# Substitutions in a minibinder against an Asp23/Gls24 family protein

The starting design is a 69-residue minibinder with three helices and a short strand, which lies alongside a strand of its target, an Asp23/Gls24 family envelope stress response protein from Paenibacillus.

Target sequence: MMIQTSEGKVSISNQVITKITEKALRDIEGIRVVTGGLNDILSQLSSSRQSKGITIHRLDAVTNVELRIIVDYGVKIHQVCRELQQRVKNLIENITGSSIGEIFVKVEGIALD

Starting design: SFEAQVEKFKKMSRATLERYLKDMKAPDENADQRAKDIAKENPNVIFDAPAVRKNVRFYIEALEEALAQ

The two are predicted to dock like this:
Amino acid sequence: MMIQTSEGKVSISNQVITKITEKALRDIEGIRVVTGGLNDILSQLSSSRQSKGITIHRLDAVTNVELRIIVDYGVKIHQVCRELQQRVKNLIENITGSSIGEIFVKVEGIALD
Amino acid sequence: SFEAQVEKFKKMSRATLERYLKDMKAPDENADQRAKDIAKENPNVIFDAPAVRKNVRFYIEALEEALAQ
């Protein structure tokens, strides 16, 4: 993501977008980000320390975010997903000063604990 | 792991476990219908019905094991 400022252009890394997204996720009750599985053990050993449930997609000037989540039992899925999308989008745009594309959410399970 | 989940359920009341089991055994059509309903309202949200069904089956088996003991 490239941002125009009064002093020139600034490039915003995927790591920065990921950390902002993680902050937004911590503020929403009733969801959790999908974390590793057996297939992700090798990824944990690598220097790739990105959150497993957050993927940043860049195409040309558009940055999209994909979130893989588990929702708590009894949560209204439509409502929590809408809140998640809005909070992630707002927080990224407020911090970076630039618009972001789409926030995609994939619900992959339910948590009973 | 399955065994870890069973141990967690064993610490819960029997009434809670039976309620969870009833809810998890509701017809599988609910997951597919839920995916369709969510997609109509918000096309950027995907309810992955196959993944959720696998997750639900894991819970059913763990709940039944905990209740059997």

Binder residues N44, I46 and D48 form backbone hydrogen bonds with target V105 and V107. Beside this pairing, binder I38, V45 and F47 cover I77 and C81 on a target helix. Further along, binder F9, Y20, M24 and Y59 gather around L112 in a target loop.

All structures and binding changes described here are computed, and none has been checked by measurement.

## Round 1: D48W

Binder D48, in the loop after the strand, forms a salt bridge with target K106 and a backbone hydrogen bond with V107, and rests against the like-charged E108. The D48W variant's predicted grip on the target is far looser than before. It has no reliable modelled placement, so its contacts are unknown. Tryptophan may be too bulky for this polar spot at the end of the strand pairing. The starting design is retained.

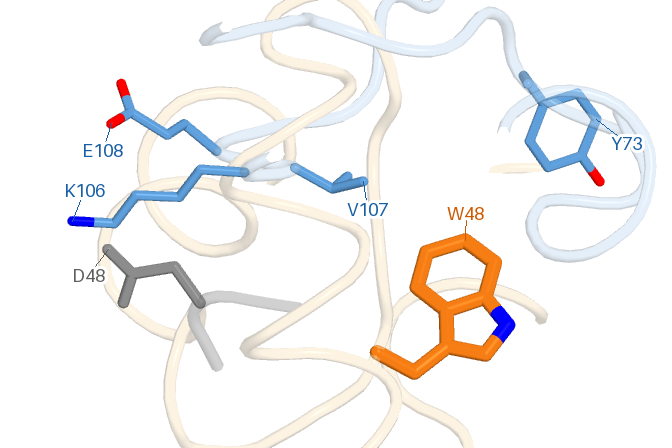
D48W, laid onto the earlier design's pose near target Y73, K106, V107 and E108, with the old side chain gray, the new one orange and target residues blue. Each close-up shows one of several predicted models, with close polar atoms joined by dashes; some don't hold up in repeat predictions, and the text doesn't count them.

## Round 2: I46T+E61R

Binder I46, on the strand, pairs with the backbone of target V105 and V107 and leans on K106. E61, in the binder's third helix, has no regular partner on the target. I46T+E61R leaves predicted binding essentially unchanged and is not kept. T46 preserves the same contacts, and R61 adds none. Threonine, like isoleucine, is β-branched and suits a strand, which probably keeps the backbone pairing intact.

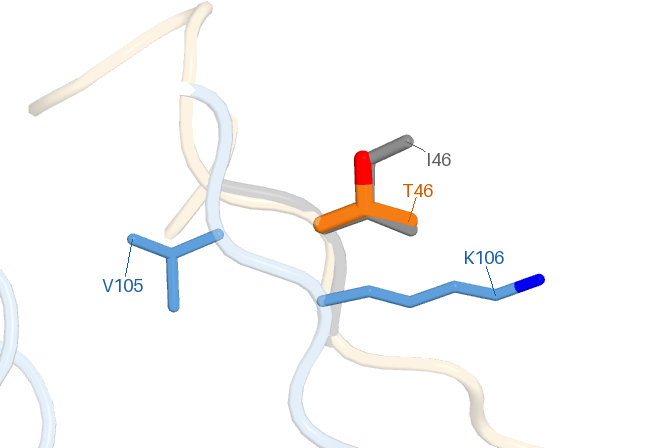
I46T with target V105 and K106.

## Round 3: Q5T

Q5 sits in the binder's first helix and makes no lasting contact with the target. The expectation is that Q5T leaves binding about where it was, so it is set aside. T5 only grazes target D113, apparently too lightly to matter.

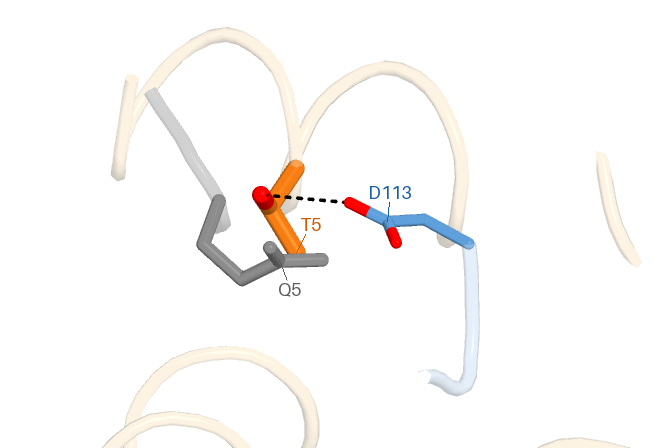
Q5T with target D113.

## Round 4: Q5T+N55S

Q5T returns alongside a change to binder N55, a third-helix residue that rests on target G109 and hydrogen bonds to the backbone of I110. The variant is predicted to bind about as strongly as the best design so far and is not kept. S55 makes both contacts, suggesting that a small hydroxyl can stand in for the amide. Elsewhere, binder K8 settles against target D113, and binder V52 moves from target E108 to G109.

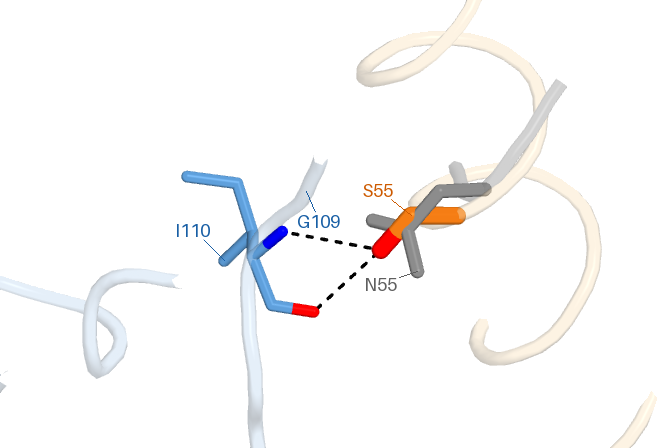
N55S with target G109 and I110.

## Round 5: E3D

Binder E3, early in the first helix, does not engage the target. The E3D variant's modelled grip is neither appreciably tighter nor looser, and the substitution is dropped. D3 also stays out of the interface, so shortening the side chain while keeping its charge probably changes little that the target encounters.

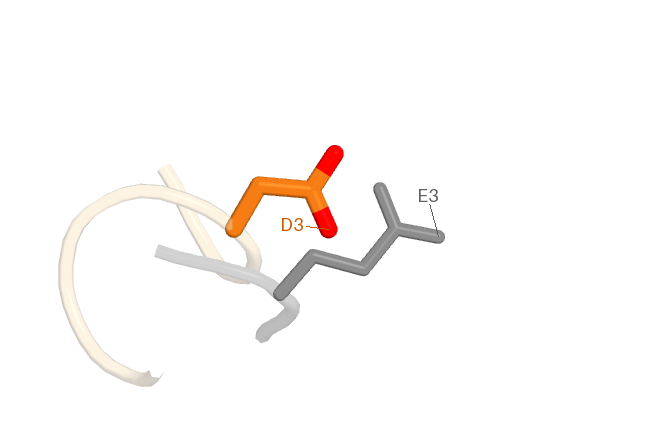
E3D, with no target residue near enough to draw.

## Round 6: K8R+R34A

Binder K8, in the first helix, forms a salt bridge with target D113, while binder R34, in the second, brushes target I77. K8R+R34A leaves computed binding much the same and is not adopted. Neither new residue holds a contact with the target. The salt bridge may be worth little, as is common for exposed ion pairs, although the two substitutions could also offset each other.

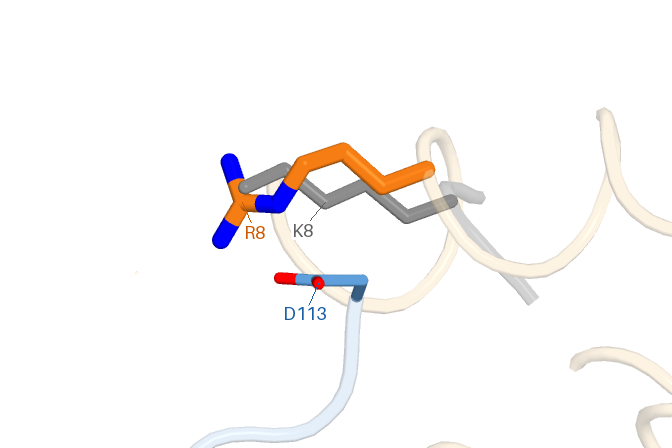
K8R with target D113.

## Round 7: N42Y+V52L

Binder N42, in the loop before the strand, hydrogen bonds to target Q85. Binder V52, in the third helix, lies against target E108. N42Y+V52L is expected to weaken binding greatly and is rejected.

Y42 gives up the hydrogen bond and lies against target H78 and R82. L52 touches target E108 and G109 and gains a backbone hydrogen bond with E108, while binder I46 loses target K106. The larger side chains may disturb the seating of the strand between them, but their separate effects are unknown.

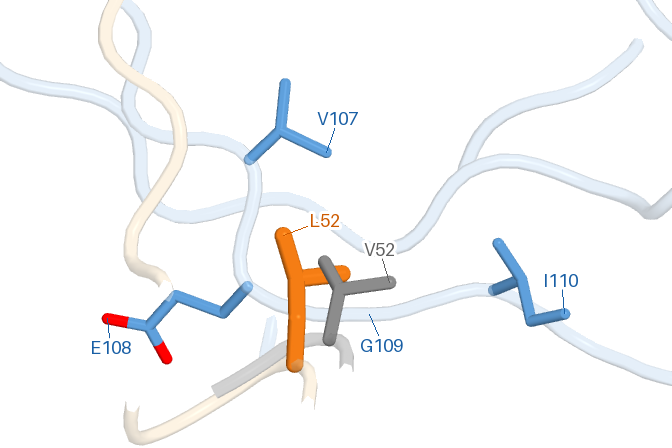
V52L with target V107, E108, G109 and I110.

## Round 8: N42G

This time binder N42, the hydrogen-bond partner of target Q85, changes alone. The variant is predicted to bind less strongly than the best design so far and is discarded. G42 has no lasting hold on the target, and a new salt bridge between binder E41 and target R82 does not make up the difference. The likely costs are the missing hydrogen bond and a more flexible loop leading into the strand.

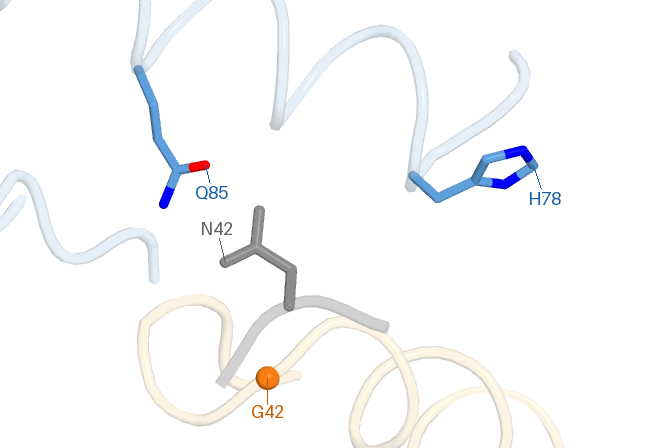
N42G with target H78 and Q85.

## Round 9: D23F+V45Y

Binder D23, in the second helix, touches and hydrogen bonds to target Y73. Binder V45, on the strand, sits against target C81. The D23F+V45Y variant's computed grip is far looser than before, so neither change is kept.

F23 still touches target Y73 but cannot hydrogen bond to it, and Y45 spreads across target I77, C81 and V107. Binder N44 gains contacts with target Q85 and E102, but binder M24 loses target Y73 and binder F47 loses target I77. The new rings may be displacing their neighbours, though neither can be blamed alone.

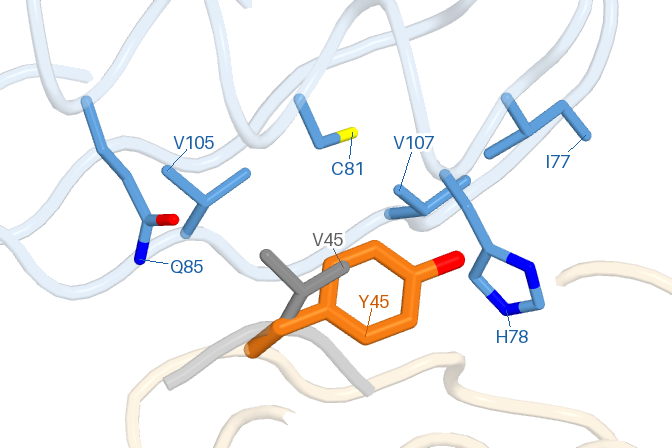
V45Y with target I77, H78, C81, Q85, V105 and V107.

## Round 10: D48N

Binder D48 lies near both an opposite charge, target K106, and a like charge, target E108. D48N leaves predicted binding about the same and is not carried forward. N48 keeps the backbone bond to target V107 and exchanges the salt bridge for a hydrogen bond to E108, which loses its contact with binder V52. The lost attraction and relieved repulsion plausibly cancel. Read with round 1, this suggests that size matters more here than negative charge.

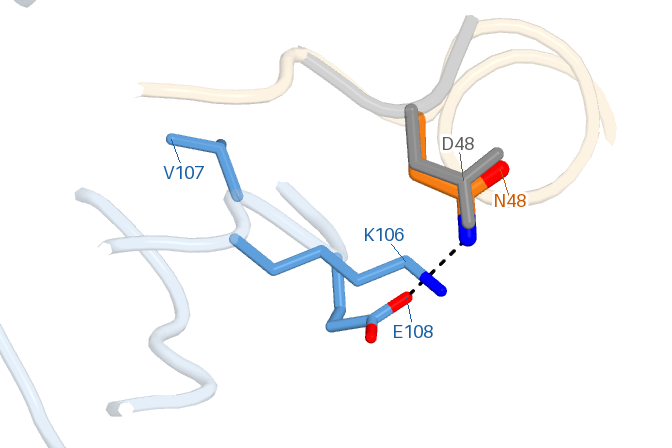
D48N with target K106, V107 and E108.

## Round 11: F47I

Binder F47, on the strand, makes hydrophobic contact with target I77 and V107. The prediction is that F47I makes little difference to binding, and phenylalanine stays. I47 reaches only target V107. Binder I46 loses target K106, while binder V52 gains a backbone hydrogen bond with target E108. A smaller hydrophobic side chain seems sufficient, perhaps because its neighbours adjust.

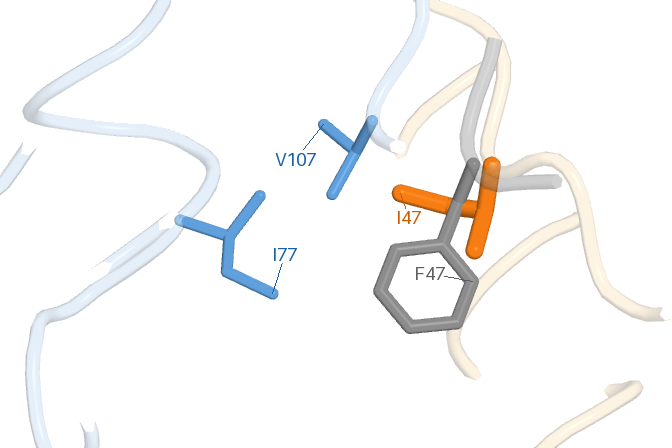
F47I with target I77 and V107.

## Round 12: R34V

Binder R34, in the second helix, makes only glancing contact with target I77. The R34V variant is predicted to bind more strongly than the starting design and becomes the best design so far.

V34 itself has no persistent target contact. Binder P27 now meets target Y73 and I110, while Y73 loses its contact with binder Y20 and its hydrogen bond with binder D23. The benefit looks indirect: replacing a long, charged side chain near a hydrophobic patch may let the helix settle differently. Alanine brought no gain alongside K8R in round 6, so removing arginine may not be the whole explanation.

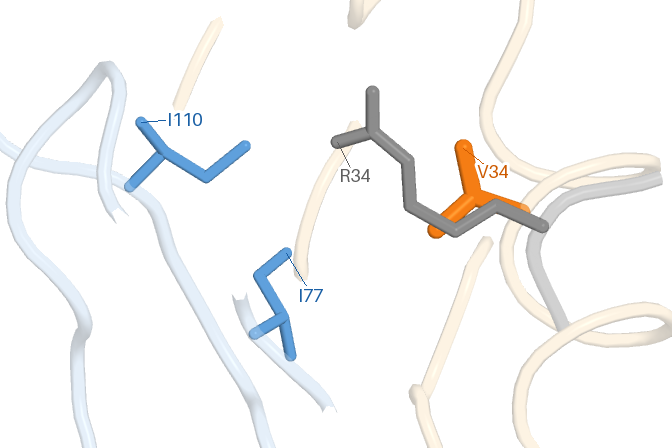
R34V with target I77 and I110.

## Round 13: A39H

With V34 now in place, the substitution falls on binder A39, a second-helix residue with no regular target partner. The A39H variant's predicted grip is about as tight as before, and alanine is retained. H39 finds no partner either, so its ring probably lies clear of the interface.

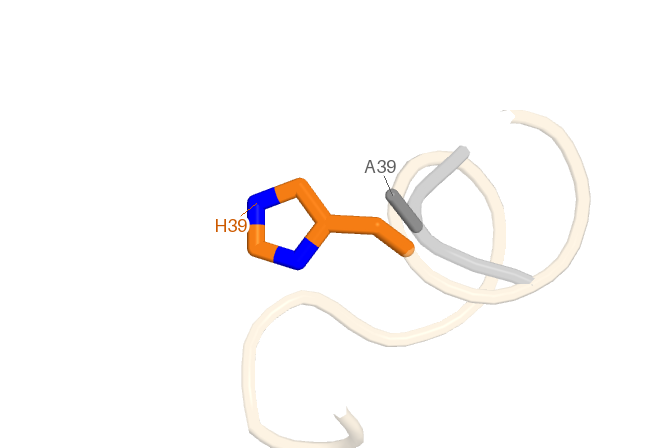
A39H, with no target residue close enough to show.

## Round 14: D48K+N55D

Binder D48 holds the salt bridge to target K106 and a backbone bond to V107. Binder N55 touches target G109 and hydrogen bonds to the I110 backbone. D48K+N55D sharply weakens predicted binding and is rejected.

The variant cannot be placed on the target with any certainty. K48 would bring a positive charge beside target K106, and D55 lacks the hydrogen-bond donor that asparagine and serine share. Either or both could be responsible.

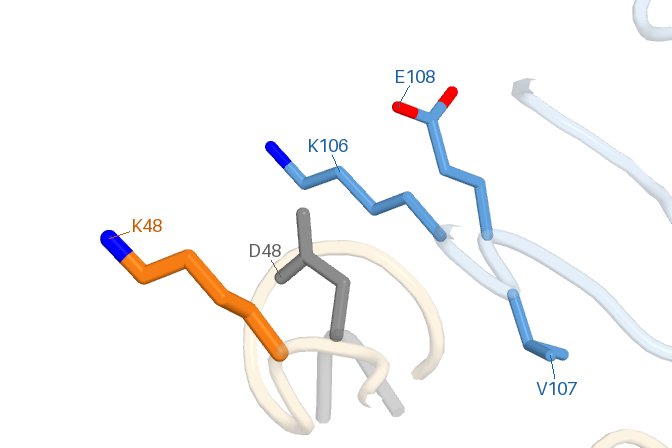
D48K, laid onto the earlier design's pose, with target K106, V107 and E108.

## Round 15: M24R

Binder M24, in the second helix, nestles against target Y73 and L112. M24R is expected to weaken binding, so methionine stays. R24 runs along target I110, A111 and L112 and hydrogen bonds to the backbone of the first two. It no longer touches target Y73, and binder Y59 loses target A111. The new hydrogen bonds probably do not repay the cost of putting a charge in a hydrophobic cluster.

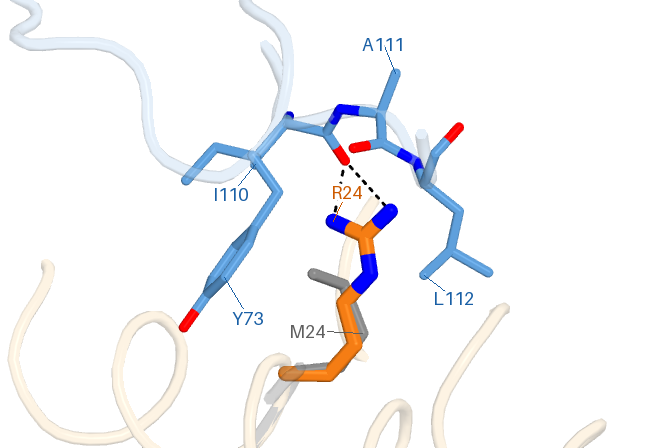
M24R with target Y73, I110, A111 and L112.

## Round 16: D23V+F58Y

Binder D23 now touches target Y73 without a hydrogen bond, and binder F58, in the third helix, does not engage the target. In the model, the variant binds about as strongly as the best design so far, and it is not kept. V23 still meets target Y73, and Y58 adds no contact. Binder M24 and P27 lose target Y73, and binder Y59 loses target A111. The contacts do not explain why these losses cost so little.

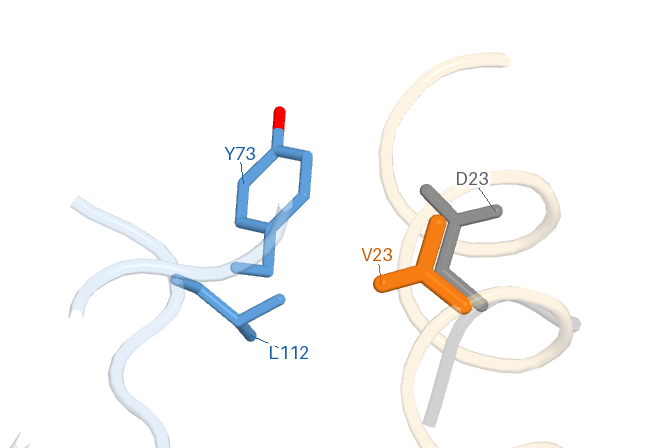
D23V with target Y73 and L112.

## Round 17: V34I+N55S

Binder V34 has no lasting target contact, while binder N55 rests on target G109 and bonds to the I110 backbone. The V34I+N55S variant's predicted grip is tighter than before, making it the best design so far.

I34 still has no regular partner and S55 repeats the contacts of asparagine, so the contacts do not account for the gain. Isoleucine suits a helix better than valine, and serine may fit more closely against the target loop. N55S was neutral alongside Q5T in round 4, but neither substitution is tested alone, so the credit belongs to the pair.

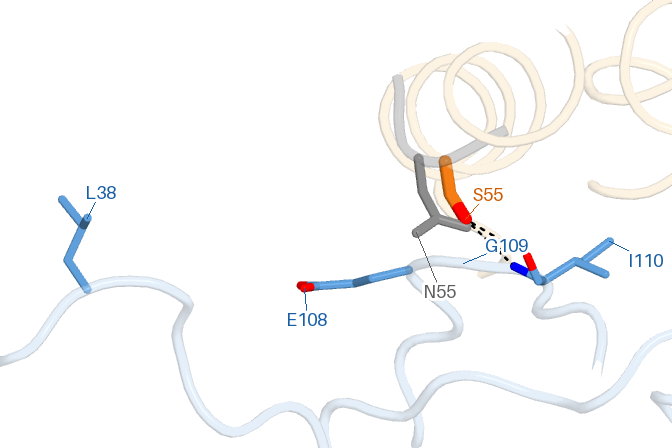
N55S with target L38, E108, G109 and I110.

## Round 18: K8Y

In the design carrying I34 and S55, binder K8 only skims target D113. K8Y greatly weakens computed binding and is discarded. Y8 touches target D113 just as lightly, but the binder shifts and its S55 loses contact with target G109. Since arginine was tolerated in round 6 without a salt bridge, the rigid ring or the loss of positive charge is a likelier cause than any particular broken bond.

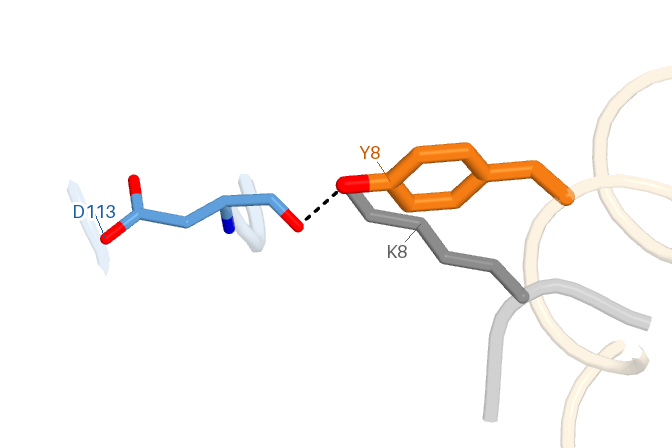
K8Y with target D113.

## Round 19: M12L+I46T

Binder M12, in the loop after the first helix, has no regular target partner. Binder I46 pairs with target V105 and V107 and leans on K106. The expectation is that M12L+I46T leaves binding roughly unchanged, and it is not adopted. L12 stays out of contact and T46 keeps the interactions of isoleucine, again suggesting that position 46 works mainly through its backbone.

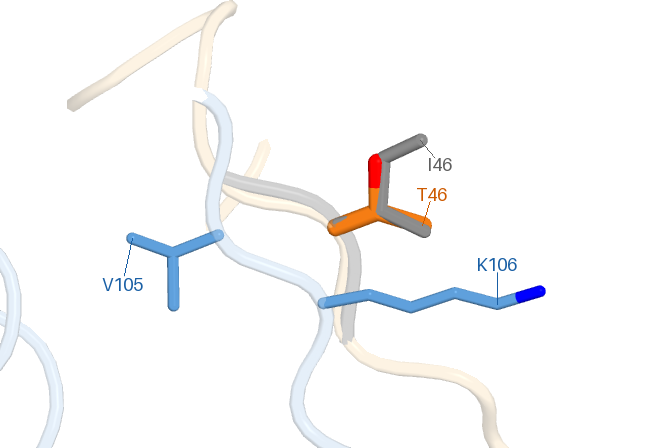
I46T with target V105 and K106.

## What this target wants from a binder

The best design overall comes from round 17 and differs from the start by R34I+N55S. It is predicted to bind more strongly than the starting design, and its interface is modelled with confidence.

Final design: SFEAQVEKFKKMSRATLERYLKDMKAPDENADQIAKDIAKENPNVIFDAPAVRKSVRFYIEALEEALAQ

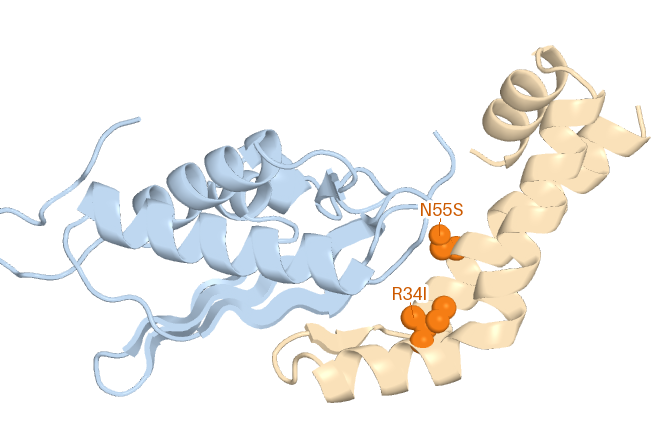
The final complex, with the target pale blue, the binder pale orange and side chains that differ from the start as orange spheres.

The predictions favor a binder whose positions 44, 46 and 48 pair with the backbone of target V105 and V107. Isoleucine or threonine serves at 46, and a compact polar residue, aspartate or asparagine, at 48. On either side of the strand, they favor asparagine at binder position 42 for target Q85, and serine or asparagine at 55 for the backbone of target I110.

Hydrophobic contacts carry much of the rest. Binder I38, V45 and F47 cover target I77, C81, V105 and V107, with isoleucine tolerated at 47. Binder F9, Y20, M24 and Y59 surround target L112, and binder P27 and V52 meet target I110. At binder position 34, a branched hydrophobic residue is favored over arginine, even without direct contact.

The predictions argue against tryptophan at binder position 48, tyrosine at 8, arginine at 24 and glycine at 42. They also disfavor N42Y+V52L, D23F+V45Y and D48K+N55D, each judged only as a pair. Overall, they favor keeping the hydrophobic cluster uncharged and the strand pairing free of added bulk, even where a larger side chain offers new contacts.